The target was an HPF/RaiA family ribosome-associated protein from Actinomadura.

Its sequence: MPGTVPEQFDIQVTTTADVTQDDVRRAHEIVTRVLAHAPRPVLHVSATLSVHHDPAVPRPNLVSLRVDLNGLPVNAHAAAASMQEAIGLAGTRLRARMESSVQRRDAFRKTPRHAGTADKAERRQLG

The starting minibinder: SNKVLTFNMSDGSTLTLTEEEVDNPKELLEILASLSDSQLEDVAKQLEERMKSKEGRRLINAVLDYKNYGLPYDEAVEYVASHVAPIRRLFDQ

Modelled complex:
């Protein structure tokens, strides 16, 4: 009986017309593999696979991965010359980001300090 | 030329983008990231309407991820760069 966290997530995949079923299956495989070892419950996963058709776009294959790790958003994006490359890169980035986002949350409890966030608040005003 | 894209925010402020700013992904990212989350949602809605597609909204979502959720700078610039040409077409409208 599946009482454990399943390796298969309910992944919502959004595609444009030129994304193949092989691309969708590959994205599913990579996201499932990355999130099998998620350090927190996975509440939501979505993947957007899209292709720009503008010939001026040098990396027209786009992948966005959005994951809700029990209230902690972990997102990754990639653009590449092929969809398979974009999927792989997004997966690699998701894994790296998942680890650093959790470490950043934990480090907050021990980090003594004010990073220079106030410095950025002086940036350009609109209008 | 001196064309600009104008976005009117619900808070009464106005964002203008020149062709040079749109063509420079690092500069475009910095400008967009300086906006509040509410202002960015206003821009996303206007881009979606003007482009008749979700491409502009996807761009704004990546900017929000950069601002608020630790998306690395180089990833954000790469994603913004992939949207330059679609946004450039708005100057012709």
């Amino acid at each position: 009986m599946p009482g454990t966290v399943p390796e298969q997530f309910d992944i919502q995949v959004t595609t444009t017309a030129d994304v193949t079923q092989d691309d969708v299956r590959r994205a599913h495989e990579i996201v499932t593999r990355v999130l099998a070892h998620a350090p927190r419950p996975v509440l939501h996963v979505s993947a957007t696979l899209s292709v720009h058709h503008d010939p001026a776009v040098p990396r027209p294959n786009l992948v966005s991965l959005r994951v809700d790790l029990n209230g902690l958003p972990v997102n990754a994006h990639a653009a590449a010359a092929s969809m398979q490359e974009a999927i792989g890169l997004a997966g690699t980035r998701l894994r790296a980001r998942m680890e650093s986002s959790v470490q950043r949350r934990d480090a907050f409890r021990k980090t003594p300090r004010h990073a220079g966030t106030a410095d950025k608040a002086e940036r350009r005003q609109l209008g | 030329s001196n064309k600009v894209l104008t976005f009117n925010m619900s808070d009464g402020s106005t964002l203008t983008l020149t062709e040079e700013e749109v063509d420079n992904p690092k500069e475009l990212l910095e400008i967009l990231a300086s906006l509040s989350d509410s202002q960015l949602e206003d821009v996303a809605k206007q881009l979606e309407e003007r482009m008749k597609s979700k491409e502009g909204r996807r761009l704004i979502n990546a900017v929000l991820d950069y601002k608020n959720y630790g998306l690395p700078y180089d990833e954000a610039v790469e994603y913004v760069a992939s949207h330059v040409a679609p946004i450039r077409r708005l100057f012709d409208q």

Every structure and binding effect I describe was computed rather than measured.

The first round put alanine in place of the binder's Pro86, in helix 5, where the proline rested against target Val57. The variant's predicted grip was looser than before. It could not be placed reliably on the target, so we can only infer that a methyl group covered the valine less well than the ring. The starting design remained the parent sequence.

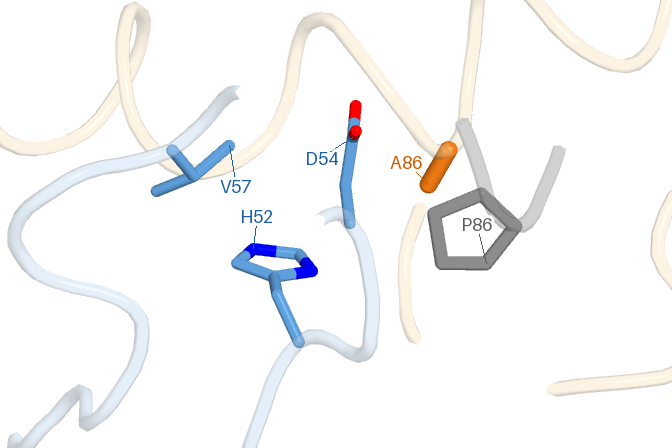
Alanine in place of binder Pro86, with the old side chain gray, the new one orange, and target His52, Asp54 and Val57 blue. These views use one predicted model apiece and draw its polar contacts as dashes; only those that persist from model to model count as bonds in the text.

Next came phenylalanine in place of Tyr79, also in binder helix 5. The tyrosine lay against target Leu62 and His77 and hydrogen-bonded to Ser64. In modelled binding, the advantage went to the variant, which became the parent sequence. Phenylalanine gave up the hydrogen bond, kept the packing and reached target Ala78. Elsewhere, binder Ala62 met target His77, and binder Glu75 formed a salt bridge with target Arg93. Perhaps burying the hydroxyl had cost more than its hydrogen bond repaid.

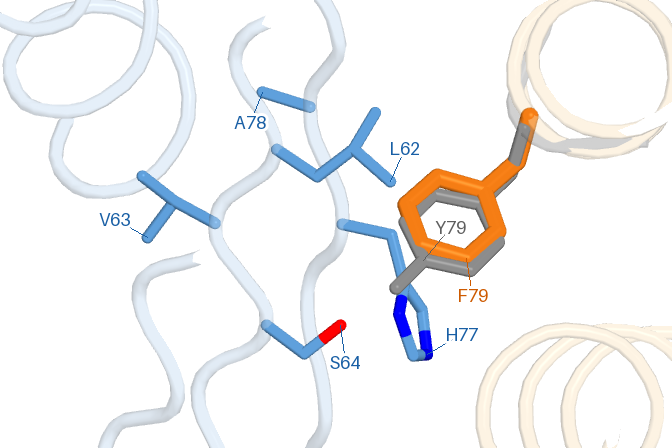
Phenylalanine in place of binder Tyr79, among target Leu62, Ser64, His77 and Ala78.

Round three tried aspartate in place of Pro72, a binder loop residue that touched target Arg97. Set against the parent sequence, its predicted affinity came out far behind, and no dependable pose emerged. You might have expected a salt bridge, but proline's rigidity may have mattered more, holding the loop in shape just before helix 5.

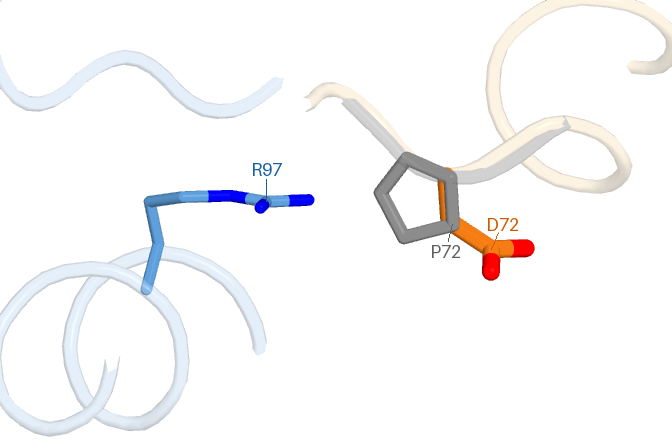
Aspartate in place of binder Pro72, beside target Arg97.

Round four returned to alanine in place of binder Pro86, whose ring now touched target His52 as well as Val57. Grafting it onto the parent sequence greatly loosened the computed grip and left the binder's position uncertain. Once again, alanine probably could not supply the ring's packing or its backbone constraint.

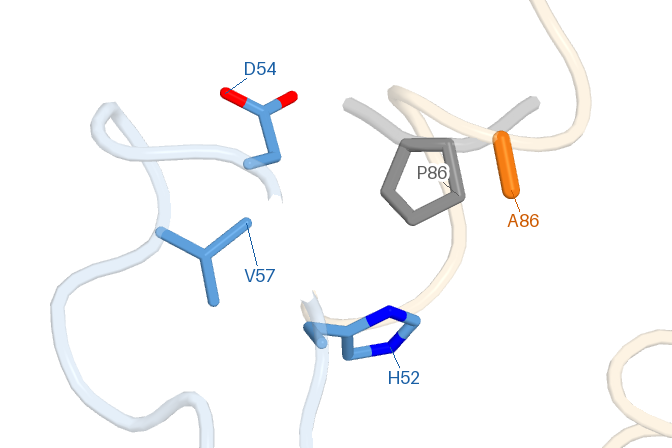
Alanine in place of binder Pro86, near target His52, Asp54 and Val57.

Then came arginine in place of Glu78, in binder helix 5. The glutamate formed salt bridges with target Arg59 and Arg93 and a hydrogen bond to the backbone of Ala79. In the predictions, this replacement seemed highly unfavorable to binding. No trustworthy complex resulted, plausibly because a positive charge between those arginines turned attraction into repulsion.

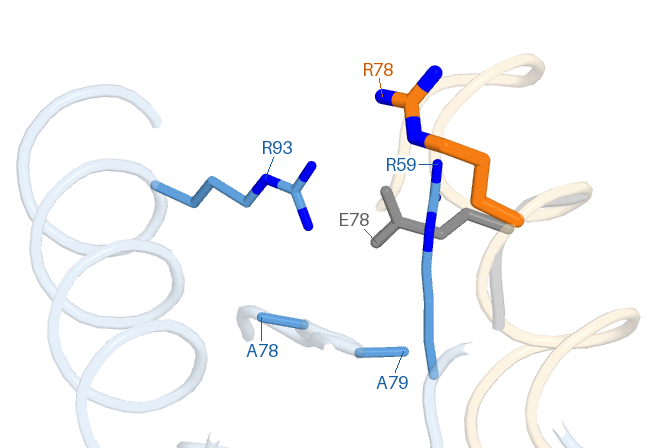
Arginine in place of binder Glu78, laid onto the parent sequence's pose, with target Arg59, Ala79 and Arg93.

Round six moved to binder helix 4, with lysine in place of Arg58, which lay across Thr48 and Ser50 on a target strand. The modelled grip was much looser than before. The charge had not changed, and there was no reliable pose to explain the loss. Perhaps lysine's compact charged tip suited this uncharged surface less well than arginine's broad, flat one.

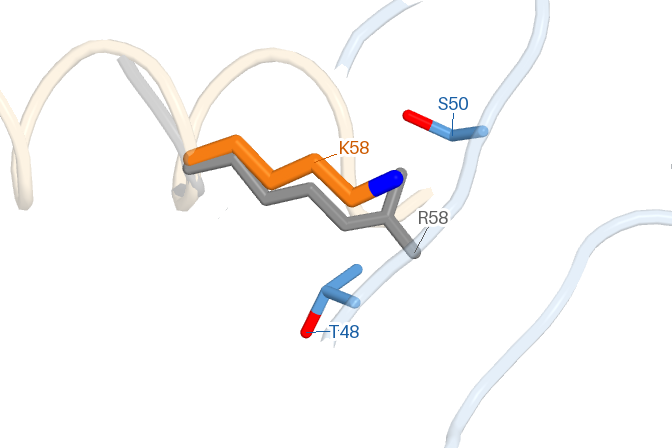
Lysine in place of binder Arg58, laid onto the parent sequence's pose, with target Thr48 and Ser50.

On the same helix, round seven put isoleucine in place of the binder's Ala62, which touched target His77. In predicted binding, the advantage went to the parent sequence. The variant's placement was unclear, but a bulky, branched side chain may have crowded a spot where the helix ran close to the target.

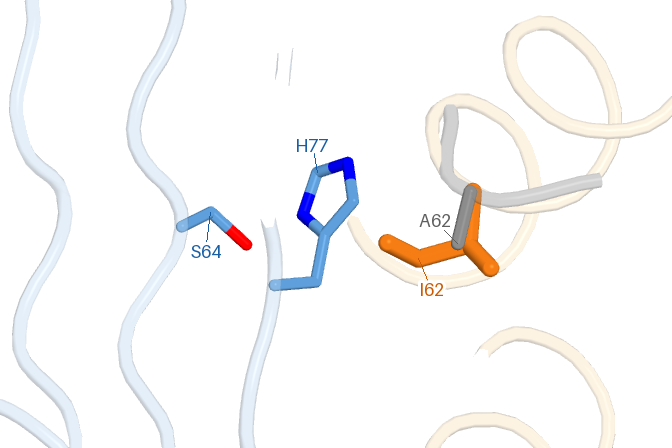
Isoleucine in place of binder Ala62, beside target Ser64 and His77.

Round eight brought isoleucine in place of Lys54, a residue of binder helix 4 with no consistent target contact. Its computed affinity came out far ahead, and the replacement joined Phe79 in the parent sequence. The isoleucine settled against target Thr16, suggesting that a nonpolar side chain could use a surface the flexible lysine had left open. Binder Arg58 gained hydrogen bonds to target Ser50 and Ser64, while binder Glu55 switched its hydrogen bond from target His52 to Ser50. Binder Phe79 lost touch with target Ala78.

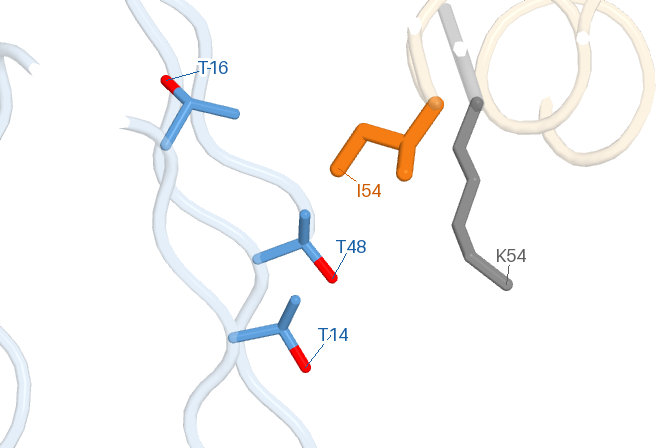
Isoleucine in place of binder Lys54, near target Thr14, Thr16 and Thr48.

Round nine tried aspartate in place of binder Glu78, which at this point bonded to the backbone of target Ala79 and paired with Arg93. Grafting it onto the parent sequence sharply loosened the predicted grip. The aspartate lost both contacts and paired with target Arg59 instead. Taken with the arginine result, this suggested that the position needed both a negative charge and glutamate's reach.

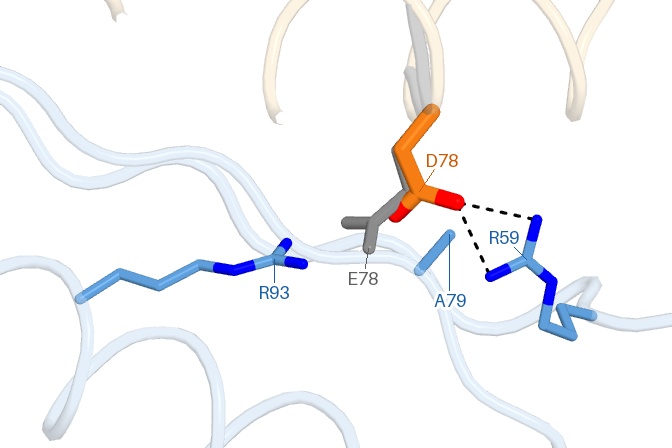
Aspartate in place of binder Glu78, with the old binder laid onto the new pose, near target Arg59, Ala79 and Arg93.

Next was tryptophan in place of the binder's Phe79, whose ring sat against target Leu62 and His77. By the computation, this seemed strongly unfavorable to binding, and the variant found no convincing seat. With phenylalanine ahead of both tyrosine and tryptophan, the likely reading was a snug site suited to a plain, nonpolar ring.

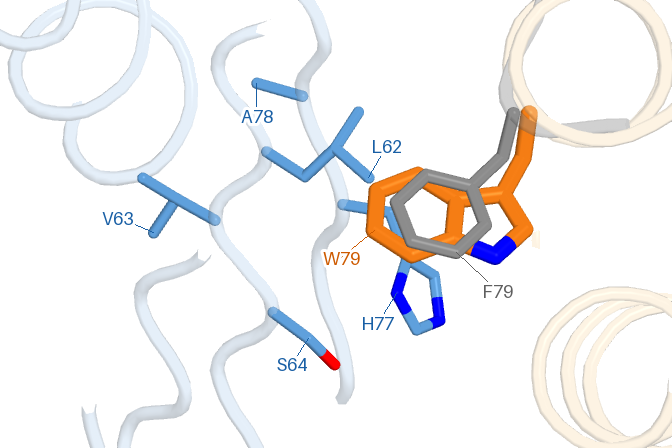
Tryptophan in place of binder Phe79, among target Leu62, Ser64, His77 and Ala78.

Round eleven put serine in place of Glu55, in binder helix 4. The glutamate hydrogen-bonded to target Ser50 and leaned on His52. The variant's expected grip was looser than before. Serine lost the hydrogen bond and only grazed the histidine, although binder Phe79 regained target Ala78. The side chain was probably too short to span the gap.

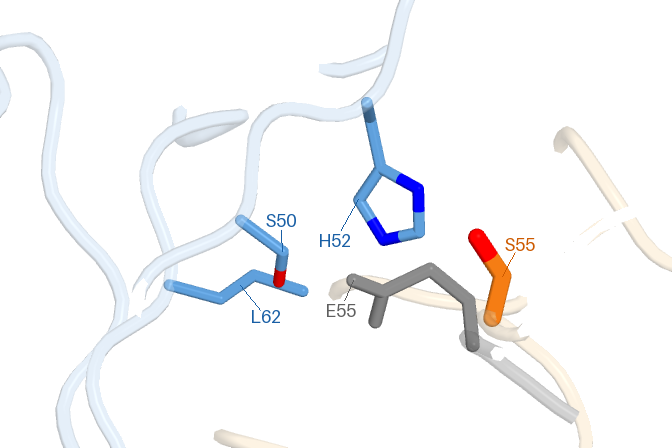
Serine in place of binder Glu55, with target Ser50, His52 and Leu62.

Back in binder helix 5, round twelve tried aspartate in place of Ser82, whose backbone hydrogen-bonded to target His52. In modelled binding, the parent sequence held a large advantage, and the variant could not be positioned with any certainty. Aspartate could in principle have made the same backbone bond, so I suspect its extra bulk and charge were hard to accommodate so near the target.

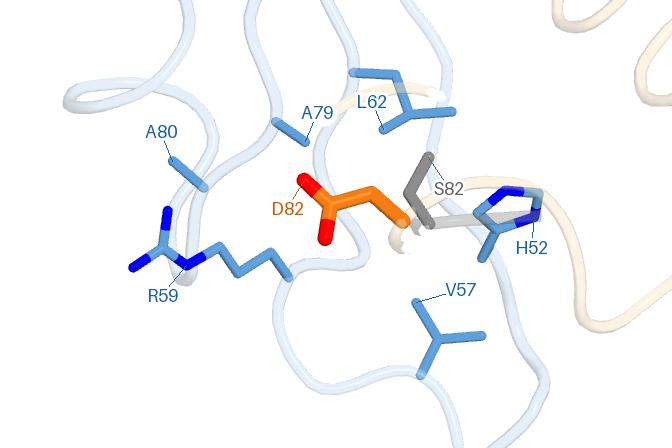
Aspartate in place of binder Ser82, laid onto the parent sequence's pose, with target His52, Val57, Arg59 and Leu62.

Round thirteen put methionine in place of binder Arg58. By now the arginine lay on target Thr48 and hydrogen-bonded to its backbone, as well as to Ser50 and Ser64. The variant's predicted affinity came out far ahead, and it became the parent sequence. Methionine made none of those hydrogen bonds, nestling instead against target Thr48, Leu62 and Val63. Binder Ile54 and Glu55 both gained packing against target Ser50, and the glutamate also reached target Leu62. Since lysine had fared poorly here, the site seemed to prefer a flexible side chain that could tuck in without burying a charge.

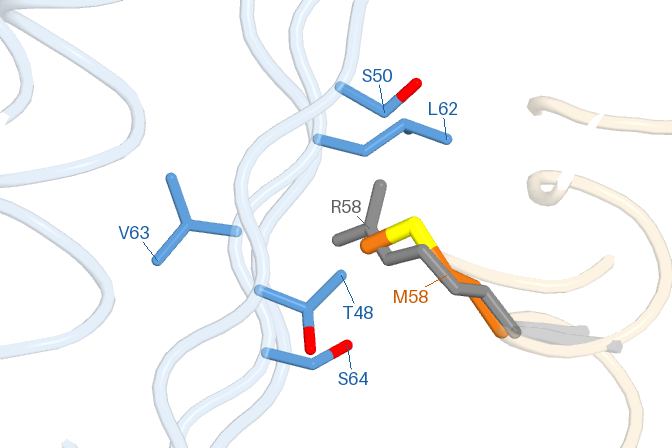
Methionine in place of binder Arg58, with the old binder laid onto the new pose, near target Thr48, Ser50, Leu62, Val63 and Ser64.

Then came phenylalanine in place of Tyr73, which sat in binder helix 5 without any lasting target contact. Grafting it onto the parent sequence left the computed grip essentially unchanged, and tyrosine stayed. The phenylalanine did not engage the target either, so the hydroxyl presumably had little to contribute.

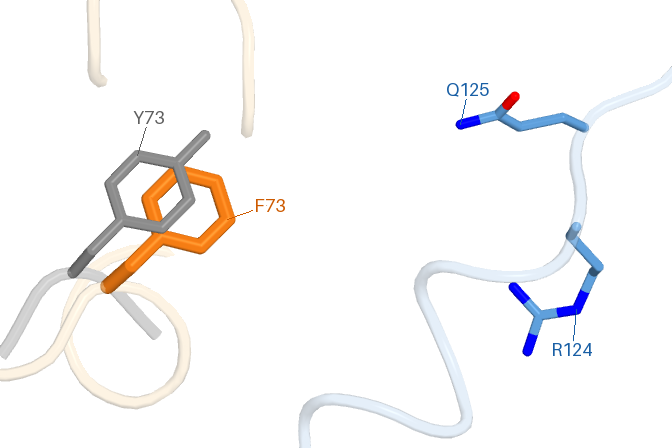
Phenylalanine in place of binder Tyr73, with target Arg124 and Gln125.

Round fifteen tried aspartate in place of Glu75, in binder helix 5. The glutamate pressed against target His77 and Arg93, hydrogen-bonded to that histidine's backbone, and formed salt bridges with Arg93 and Arg97. The replacement seemed inconsequential for predicted binding and was not carried forward. Aspartate kept only the packing and salt bridge with target Arg93, and binder Asn61 lost contact with target Arg66. The contacts did not explain why these losses cost so little.

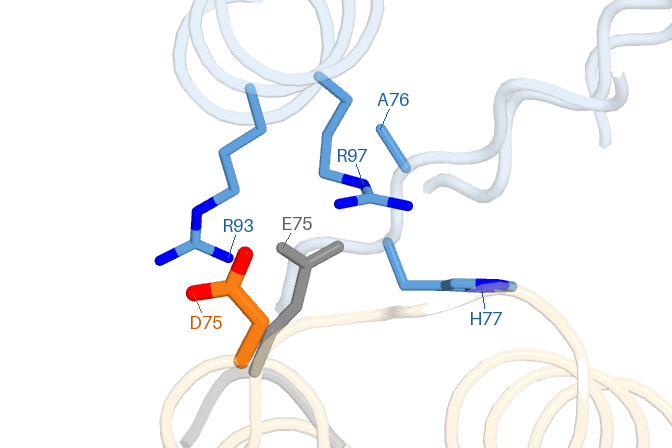
Aspartate in place of binder Glu75, near target His77, Arg93 and Arg97.

Round sixteen put serine in place of binder Ala62, still resting against target His77. The modelled grip was about as tight as before, and alanine stayed. Serine kept the same contact. Considering isoleucine's result too, small size appeared to matter more here than polarity.

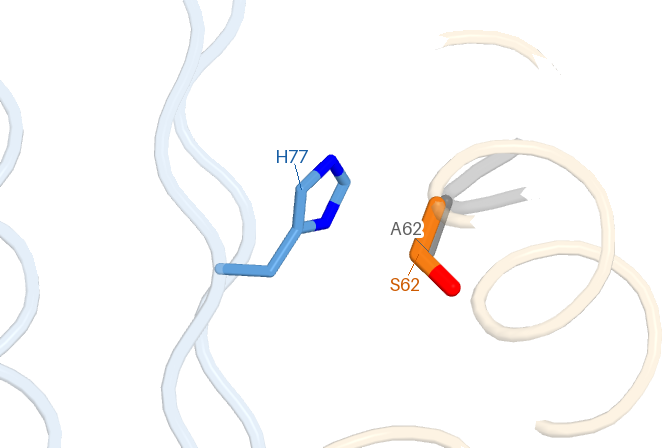
Serine in place of binder Ala62, beside target His77.

Round seventeen tried lysine in place of binder Tyr73, which still had no regular partner on the target. In predicted binding it was roughly a tie, so the parent sequence stood. Lysine found no partner either, consistent with a position outside the working interface.

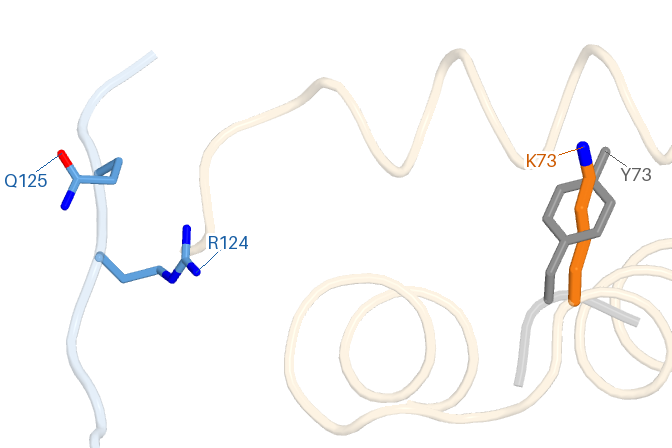
Lysine in place of binder Tyr73, with target Arg124 and Gln125.

The best design overall was therefore the one from round thirteen, carrying Ile54, Met58 and Phe79. It was predicted to bind far better than the start, with a confidently modelled interface.

Its sequence: SNKVLTFNMSDGSTLTLTEEEVDNPKELLEILASLSDSQLEDVAKQLEERMKSIEGRMLINAVLDYKNYGLPYDEAVEFVASHVAPIRRLFDQ

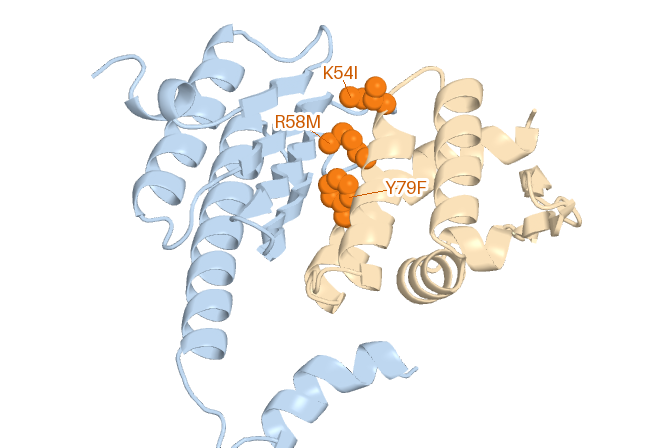
The whole final complex, with the target pale blue, the binder pale orange, and side chains that differ from the start as orange spheres.

So what did this target want from a binder? The predictions favored well-fitted nonpolar side chains along its strands and their edge: isoleucine at binder position 54 against target Thr16 and Ser50, methionine at 58 against Thr48, Leu62 and Val63, and phenylalanine at 79 against Leu62, His77 and Ala78. Around these, they favored glutamate's reach at binder positions 55 and 78, toward target Ser50 and Arg93 respectively. They also favored a small residue at binder position 62, serine at 82, and prolines at 72 and 86. Binder Asp65 and Arg89 formed salt bridges with target Arg66 and Asp54, though no round tested them.

Binder position 75 accepted either acid, and 73 tolerated both replacements tried. What the predictions argued against in the binder was extra bulk at 62 or 79, a positive charge at 58 or 78, a shorter side chain at 55 or 78, aspartate at 72 or 82, and alanine at 86.